The target is a DUF371 domain-containing protein from Halopiger.

Target sequence: MEEIIHARGHENVSAEHASTFEVTTDDYLTPAGDCILAIEADRAPADFDPDFIAACQDREATITFEIEADGHRDSVVGRGDPDLEFTNERSAVGRTSEYVDDRTIMNGAAFAAEGFDRELVEALADGAEATVTITVE

Starting minibinder sequence: RVQALRDEARANLRVAPDEELLAILARLKAAVVADYPGDPTLIDAADDLLHQFQYLPRQEFLKSSGKDVDRLQKQFDRANQ

Structure prediction before any mutation:
Amino acid sequence: MEEIIHARGHENVSAEHASTFEVTTDDYLTPAGDCILAIEADRAPADFDPDFIAACQDREATITFEIEADGHRDSVVGRGDPDLEFTNERSAVGRTSEYVDDRTIMNGAAFAAEGFDRELVEALADGAEATVTITVE
Amino acid sequence: RVQALRDEARANLRVAPDEELLAILARLKAAVVADYPGDPTLIDAADDLLHQFQYLPRQEFLKSSGKDVDRLQKQFDRANQ
């Protein structure tokens, strides 16, 4: 099962945060947002299909976050959690820890924003259009 | 020490000037890191609260901050069982 988000990069994308990564519907990004990979997302966790959400609400679920921009792509694998909410209307967040809030779409991620391919991050920092694909198995 | 700082953060979410609340949240994260270095989930809860305050406009931060402090309390309680 998958959900697709269309977004774009921004000149302030740095992808330096050590514990999280984020895609947001916000139309701005300041340098403080060092977890944010892409902005102007057309969908947030609250917009996802209920069957997709239910599949993610399982600790045995494997969740993959993939992002592609300007021909560069990377992905990170994490896990589902029964406590995932999918109620946030603004942002989707992946986490390397087991912490959960209403933005969280996976926990236990193998790496955070700092782990994404630097050529991909440079494309995002150039403002390239981005496609996010979130898969649950 | 972590409990006292969490209580201080909750009491000041709506009333403290930005500089004062920033200092409280930074001290809370530092205390969590110092006192619970083996608990990445509690550390992430404290870091997330601080990071959202640093990034979001105060009004947007306040929409979730009460719930976020409650989530941090839950992780703190778990860590102390």

All structures and binding outcomes described here were computed with a model, and none was measured.

Per the model, Thr41→Leu/Tyr55→Phe/Arg71→Lys probably impaired recognition of the target severely. In the starting binder, Thr41 on helix 3 hydrogen-bonded to the backbone of target Glu98, and Tyr55, farther along that helix, to the backbone of target Tyr28. Arg71 on helix 4 formed a salt bridge with target Glu85. Leucine and phenylalanine lack the hydroxyls of the residues they replaced, which may have mattered, but the variant could not be placed reliably on the target, so the cause remained open.

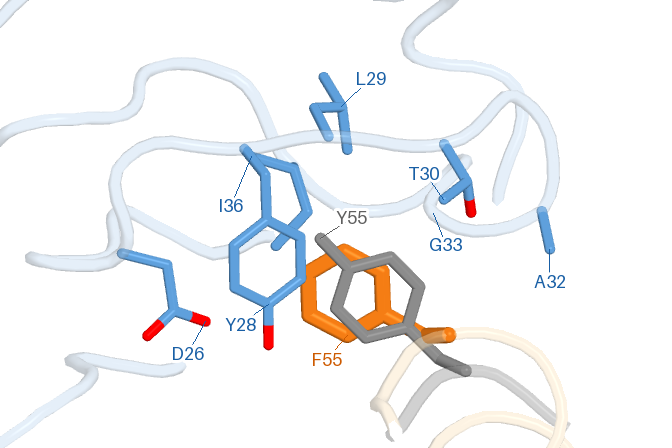
Binder Tyr55→Phe beside target Tyr28, Leu29, Thr30 and Ile36, with the old side chain in gray, the new one in orange and target residues in blue. The close-ups each come from a single predicted structure, whose polar contacts are dashed; some don't hold up in repeat predictions, and the text doesn't count them.

In the Pro40→His/His51→Arg variant, the binder's predicted hold on the target was about the same as the start's, and the swaps were not kept. Position 40 only grazed target Ser97 with either side chain. His51, on helix 3, had rested against target His17 and Cys35 and hydrogen-bonded to Asp34 and the Ala32 backbone. Arginine gave up Cys35 and Ala32 but formed a salt bridge with Asp34 and a hydrogen bond to His17, apparently an even trade.

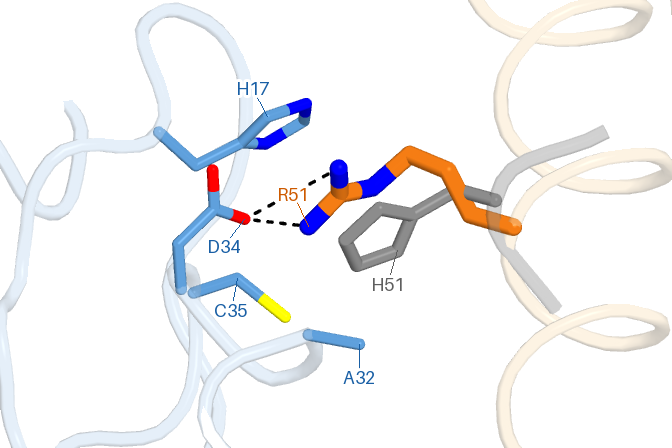
Binder His51→Arg with target His17, Ala32, Asp34 and Cys35.

With Asp44→Glu/Ala45→Thr/Asp68→Tyr, the modelled hold of the binder loosened sharply, and no dependable complex emerged. Binder Asp44, on helix 3, had formed a salt bridge with target Arg95 and a hydrogen bond to Ser97, while its neighbour Ala45 lay against target Tyr99. Asp68, on helix 4, sat near the like-charged target Asp101. Every swap added bulk, so crowding is plausible, even though glutamate preserved the charge at 44.

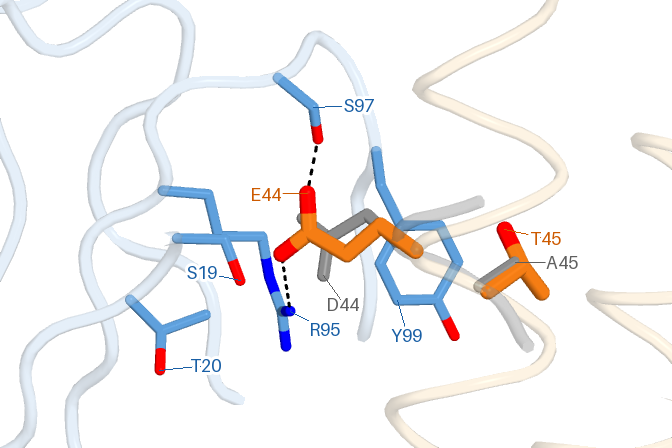
Binder Asp44→Glu/Ala45→Thr near target Arg95, Ser97 and Tyr99.

Introduced into the starting binder, Thr41→Leu/Asp48→Trp was a major setback for predicted binding. Binder Asp48, in the middle of helix 3, had paired with both Arg95 and Arg103 of the target. Tryptophan is large and uncharged, a poor chemical match for a site between arginines. However, the model found no convincing arrangement to inspect, and the loss of the Thr41 hydroxyl could also have contributed.

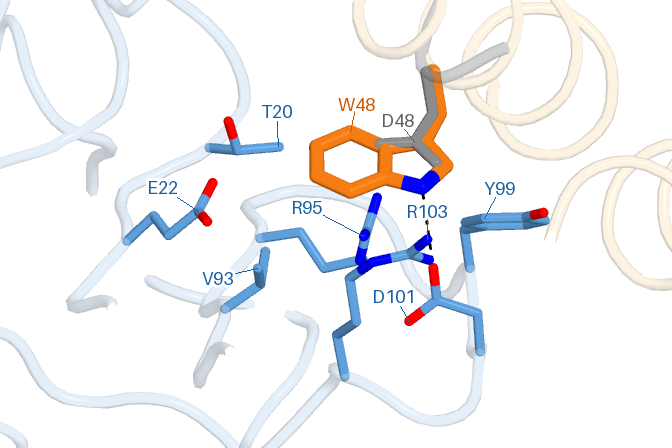
Binder Asp48→Trp among target Arg95, Tyr99, Asp101 and Arg103.

With Pro40→Gln/Asp44→Leu applied, predicted binding was greatly reduced, again without a trustworthy structure. Leucine can neither pair with target Arg95 nor hydrogen-bond to Ser97. Since binder position 40 made little contact and had already accepted histidine, the removal of Asp44 is the likelier explanation.

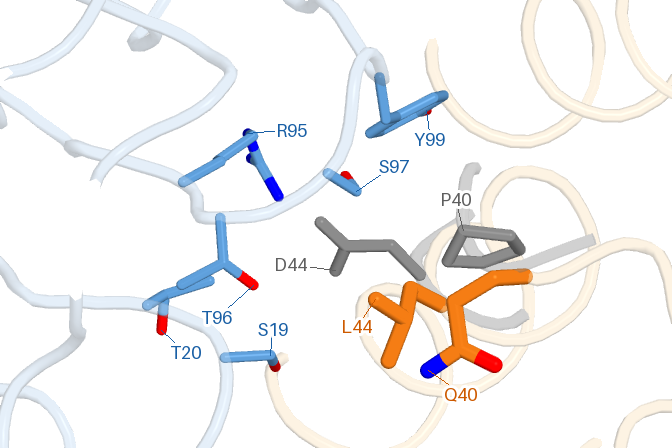
Binder Asp44→Leu/Pro40→Gln near target Ser19, Arg95, Ser97 and Tyr99.

Per the model, Tyr55→Pro/Arg71→Leu probably weakened recognition a great deal. The binder's Tyr55 ring had lain across target Tyr28, Leu29, Thr30, Ala32, Gly33 and Ile36, a patch that proline hardly reached. Proline also lacks the backbone NH that a helix uses for hydrogen bonding. Leu71 still touched target Tyr99 and Asp101 but could not pair with Glu85. Binder Asp44 lost its salt bridge to target Arg95 as well, suggesting that the disturbance spread along the interface.

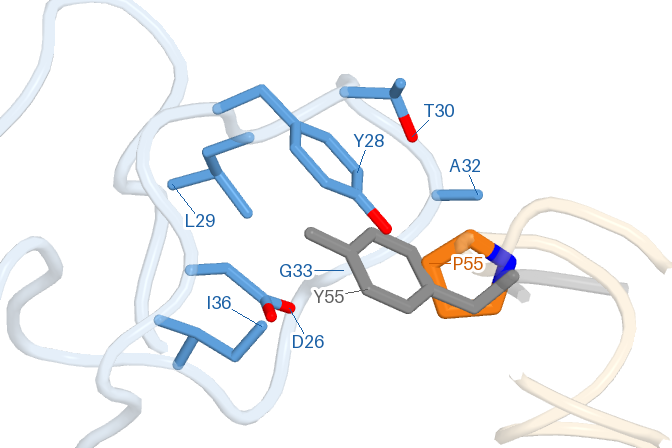
Binder Tyr55→Pro beside target Tyr28, Thr30, Ala32 and Gly33.

In the His51→Gln/Tyr55→Arg/Glu60→Ile variant, the computed hold on the target was weaker. Binder Gln51 retained only the hydrogen bond to target Asp34. Arg55 formed salt bridges with target Glu22 and Asp26, but lost most of the tyrosine's packing and brought a positive charge near target Arg103. On helix 4, Ile60 replaced a salt bridge to target Arg90 with simple packing. The new ion pairs seem not to have covered these combined costs.

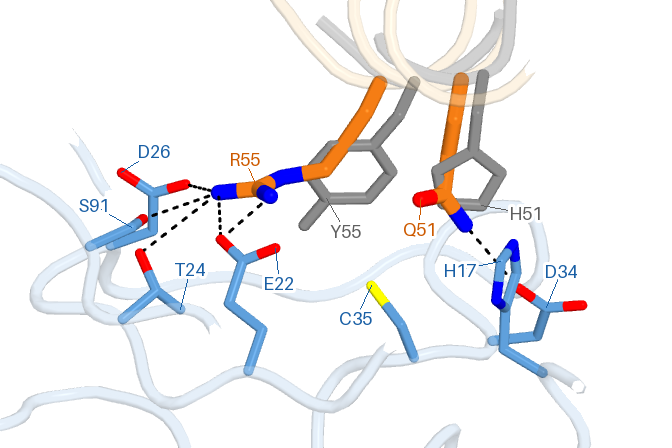
Binder Tyr55→Arg/His51→Gln with target His17, Glu22, Asp26 and Asp34.

With Tyr55→Gln/Glu60→Val, the predicted hold tightened, and this variant replaced the start as the best design so far. Binder Gln55 kept much of the tyrosine's packing, and its amide hydrogen-bonded to the side chain of target Thr30 and the backbones of Thr30 and Gly33. An amide can both donate and accept hydrogen bonds, which suits a loop with exposed backbone. Binder Pro57 also settled against target Tyr28. Val60 touched target Arg90 without the former salt bridge, so that ion pair appeared dispensable.

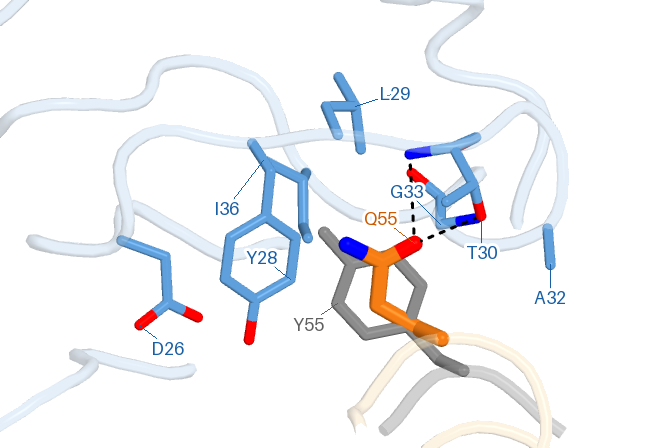
Binder Tyr55→Gln beside target Leu29, Thr30, Gly33 and Ile36.

Introduced into this new best design, Leu56→Ile/Pro57→Lys was a severe setback for modelled binding and left the binder's placement uncertain. Both positions lie in the loop between helices 3 and 4, where Leu56 had leaned on target Arg90 and Pro57 on target Tyr28. Exchanging rigid proline for flexible lysine, next to a residue newly branched close to the backbone, may have reshaped that loop.

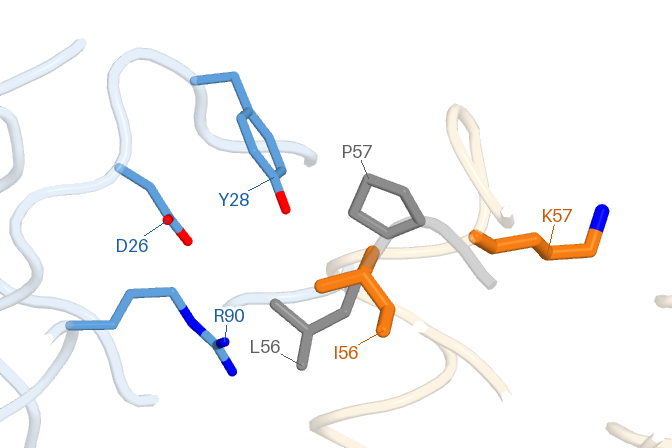
Binder Leu56→Ile/Pro57→Lys near target Asp26, Tyr28 and Arg90.

With Asp48→Asn/Gln55→Leu applied, binding was predicted to fall steeply. Both swaps roughly preserved size while changing chemistry. Binder Asn48 still hydrogen-bonded to target Arg95 and Arg103, but without the attraction of a full negative charge. Leu55 touched only target Ala32 and Gly33 and made none of the glutamine's hydrogen bonds. Filling the space was apparently not enough at one or both sites.

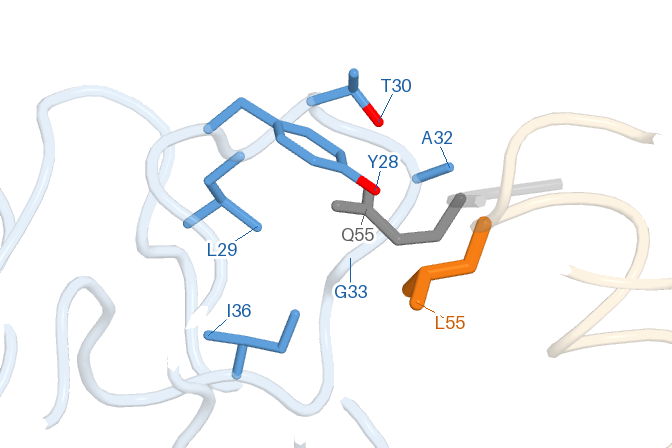
Binder Gln55→Leu beside target Thr30, Ala32, Gly33 and Ile36.

Per the model, Gln52→Pro/Leu56→Ile probably impaired recognition. Binder Gln52 had rested against target Arg103, and proline made only glancing contact there, while Ile56 met target Arg90 as leucine had. The lost packing and the strain of a proline within helix 3 are reasonable suspects, although Ile56 had now appeared in two poorer variants and could not be cleared.

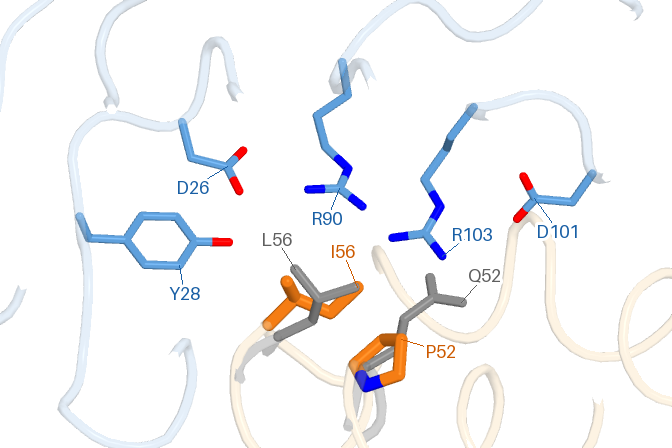
Binder Leu56→Ile/Gln52→Pro with target Tyr28, Arg90 and Arg103.

In the Arg1→Gly/Leu56→Tyr/Asp68→Asn variant, the binder's predicted hold was stronger, and all three swaps were carried forward as the best design so far. Binder Tyr56 left the leucine's contact with target Arg90 and hydrogen-bonded to Glu22 and Arg103, as a hydroxyl can do by donating to an acid and accepting from a base. Binder Gln55 also turned to target Glu22, giving up its bonds to Thr30 and Gly33. Asn68 removed a negative charge near target Asp101, while position 1 had no lasting contact before or after. The new hydrogen bonds and the eased repulsion could each have helped.

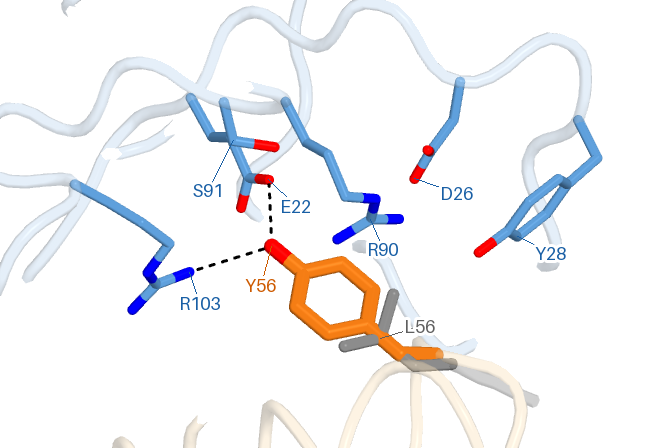
Binder Leu56→Tyr with target Glu22, Arg90 and Arg103.

With Tyr56→Phe/Gln75→Glu, the computed hold loosened. Lacking the hydroxyl, binder Phe56 lost the hydrogen bonds to target Glu22 and Arg103 and merely brushed them. Glu75, on helix 4, lay against target Tyr99 just as glutamine had. This pointed to the Tyr56 hydroxyl as useful, though the added charge at 75 was not tested separately.

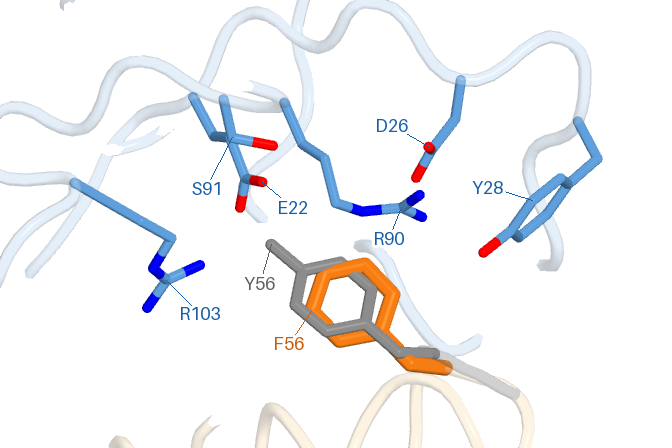
Binder Tyr56→Phe near target Glu22, Asp26, Tyr28 and Arg103.

Introduced into the best design so far, Thr41→Ser/Asp44→Gln was a large setback for predicted binding, with no credible bound structure. Serine kept a hydroxyl at binder position 41 but dropped a methyl group from a residue that had touched target Tyr99. Glutamine at 44 was longer than aspartate and had no charge to offer target Arg95. Glutamate, leucine and glutamine had now all fared badly at 44, suggesting a need for both short reach and negative charge, although each came with other swaps.

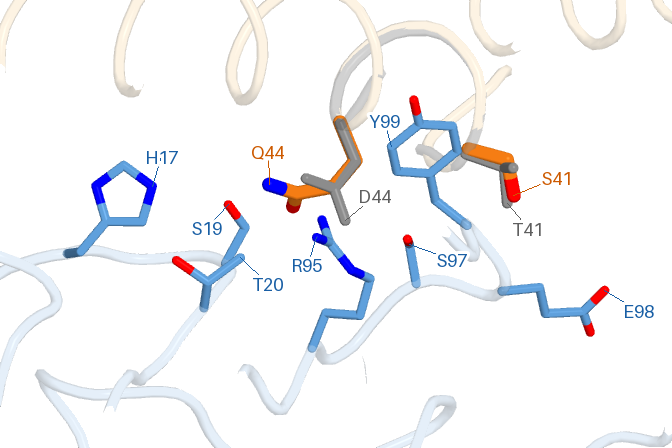
Binder Asp44→Gln/Thr41→Ser, laid onto the earlier design's pose, near target Arg95, Ser97, Glu98 and Tyr99.

With Asp48→Glu/Val60→Tyr/Arg71→Glu applied, modelled binding was much reduced. Binder Glu48 kept the salt bridges to target Arg95 and Arg103, and Tyr60 still touched Arg90. The clearest change was the charge reversal at binder position 71, which removed the salt bridge to target Glu85 and put an acid beside an already acidic surface. Binder Pro57 and Gln75 also came away from target Tyr28 and Tyr99, respectively, so the larger side chains may have disturbed the fit too.

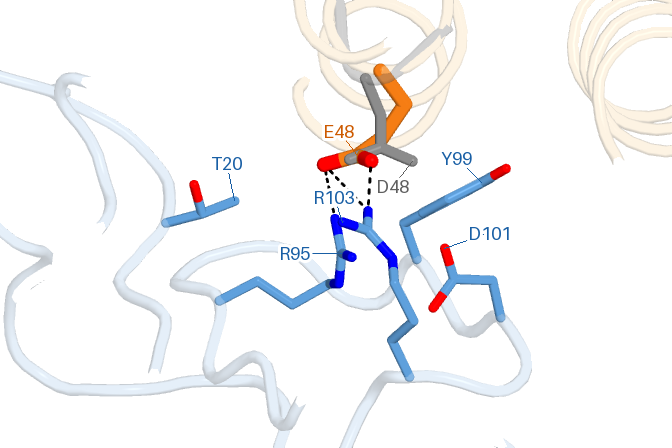
Binder Asp48→Glu among target Arg95, Tyr99, Asp101 and Arg103.

Per the model, His51→Phe/Val60→Glu probably left recognition intact, and the best design so far was retained. Binder Phe51 traded the histidine's hydrogen bonds for packing against target Gly33, Cys35 and Ile36. Glu60 restored the salt bridge with target Arg90, and binder Gln55 switched from target Glu22 back to Thr30. Unless a gain masked a loss, both swapped positions could accept either polar or nonpolar contacts.

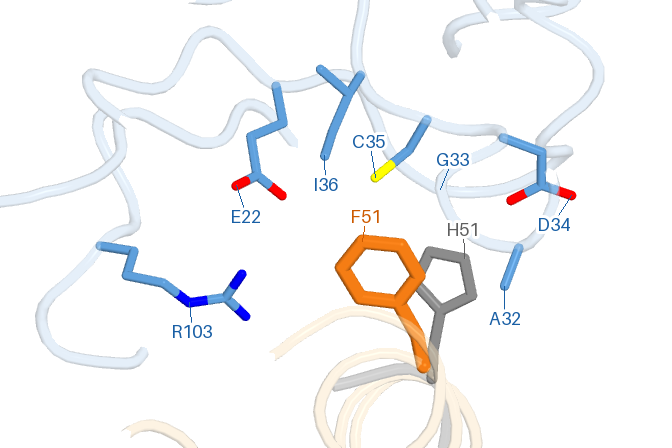
Binder His51→Phe beside target Gly33, Asp34, Cys35 and Ile36.

In the Gly66→Glu/Gln75→Val variant, the predicted hold was essentially unchanged, and neither swap was adopted. Binder position 66, on helix 4, made no persistent contact with either residue in place. Val75 rested on target Tyr99 as glutamine had, suggesting that this contact did not need an amide.

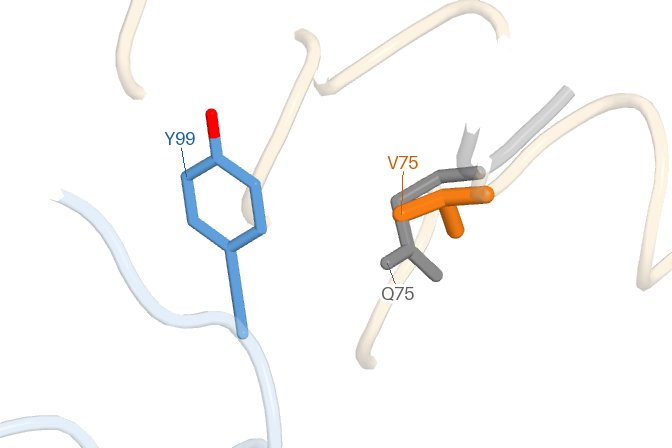
Binder Gln75→Val next to target Tyr99.

With Gln52→Lys/Tyr56→Pro/Arg71→Lys, the modelled hold loosened dramatically. Binder Lys52 placed a positive charge near target Arg103. Pro56 touched target Tyr28 but lost the hydrogen bonds to Glu22 and Arg103, and binder Gln55 let go of Glu22 too. Lys71 preserved the salt bridge to target Glu85 and the contacts with Tyr99 and Asp101, so the damage more likely arose around Glu22 and Arg103.

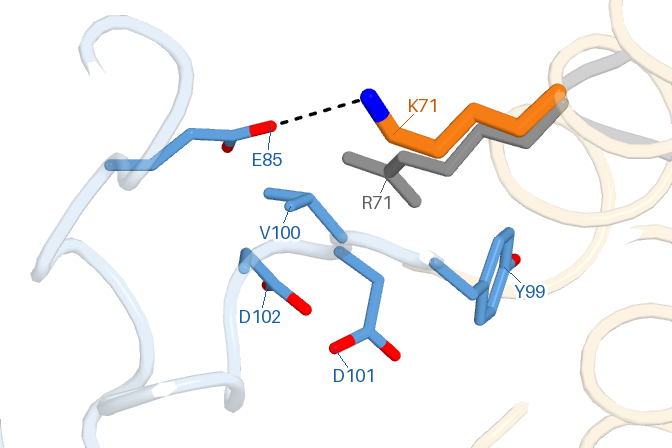
Binder Arg71→Lys with target Glu85, Tyr99 and Asp101.

Introduced into the best design so far, Ala45→Lys/Gln54→Tyr was a heavy setback for predicted binding, and the model could not settle on a complex. Binder Ala45 had sat against target Tyr99, whereas Gln54 only skimmed target Ala32. As with the earlier threonine, a larger residue at 45 may not have fitted against the ring, though a contribution from Tyr54 could not be excluded.

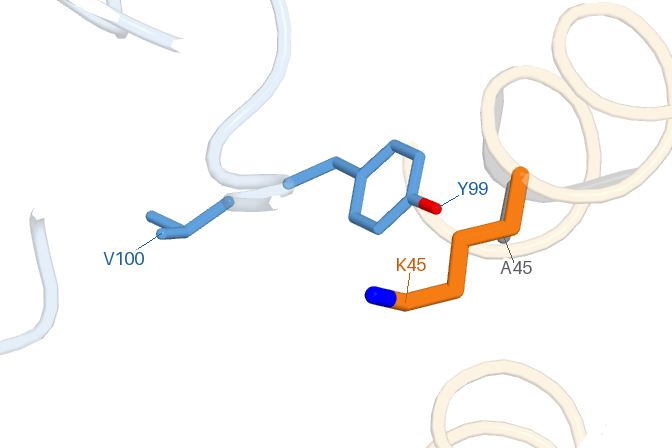
Binder Ala45→Lys next to target Tyr99 and Val100.

The best design overall carried Arg1→Gly/Tyr55→Gln/Leu56→Tyr/Glu60→Val/Asp68→Asn. It was predicted to bind far better than the start, with a confidently modelled interface.

Final sequence: GVQALRDEARANLRVAPDEELLAILARLKAAVVADYPGDPTLIDAADDLLHQFQQYPRQVFLKSSGKNVDRLQKQFDRANQ

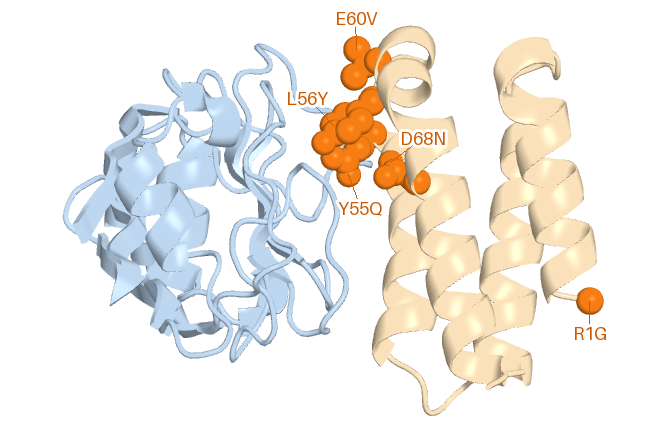
The whole final complex, with the target in pale blue, the binder in pale orange and the side chains that differ from the start as orange spheres.

For this target, the predictions favor a binder whose helix 3 presents short acids, Asp44 and Asp48, to target Arg95 and, from position 48, Arg103. They favor surrounding target Tyr99 with binder Thr41, a small Ala45 and Arg71, whose positive charge also meets target Glu85. Around the end of helix 3, the preferred side chains are neutral and able to hydrogen-bond: Gln55 toward target Glu22 or the Thr30 loop, and Tyr56 linking Glu22 with Arg103. Pro57 against target Tyr28 and a neutral Asn68 near Asp101 complete the favored arrangement. Binder positions 51, 60 and 75 appear more forgiving, though not every replacement there was in a successful variant.

The predictions disfavor lengthening or neutralizing those two aspartates, enlarging Ala45, placing proline at 52, 55 or 56, and bringing positive charge near target Arg103 or negative charge near Glu85 and Asp101. Because every variant combined swaps, these preferences are inferences from groups of changes, and none was established for a single residue alone.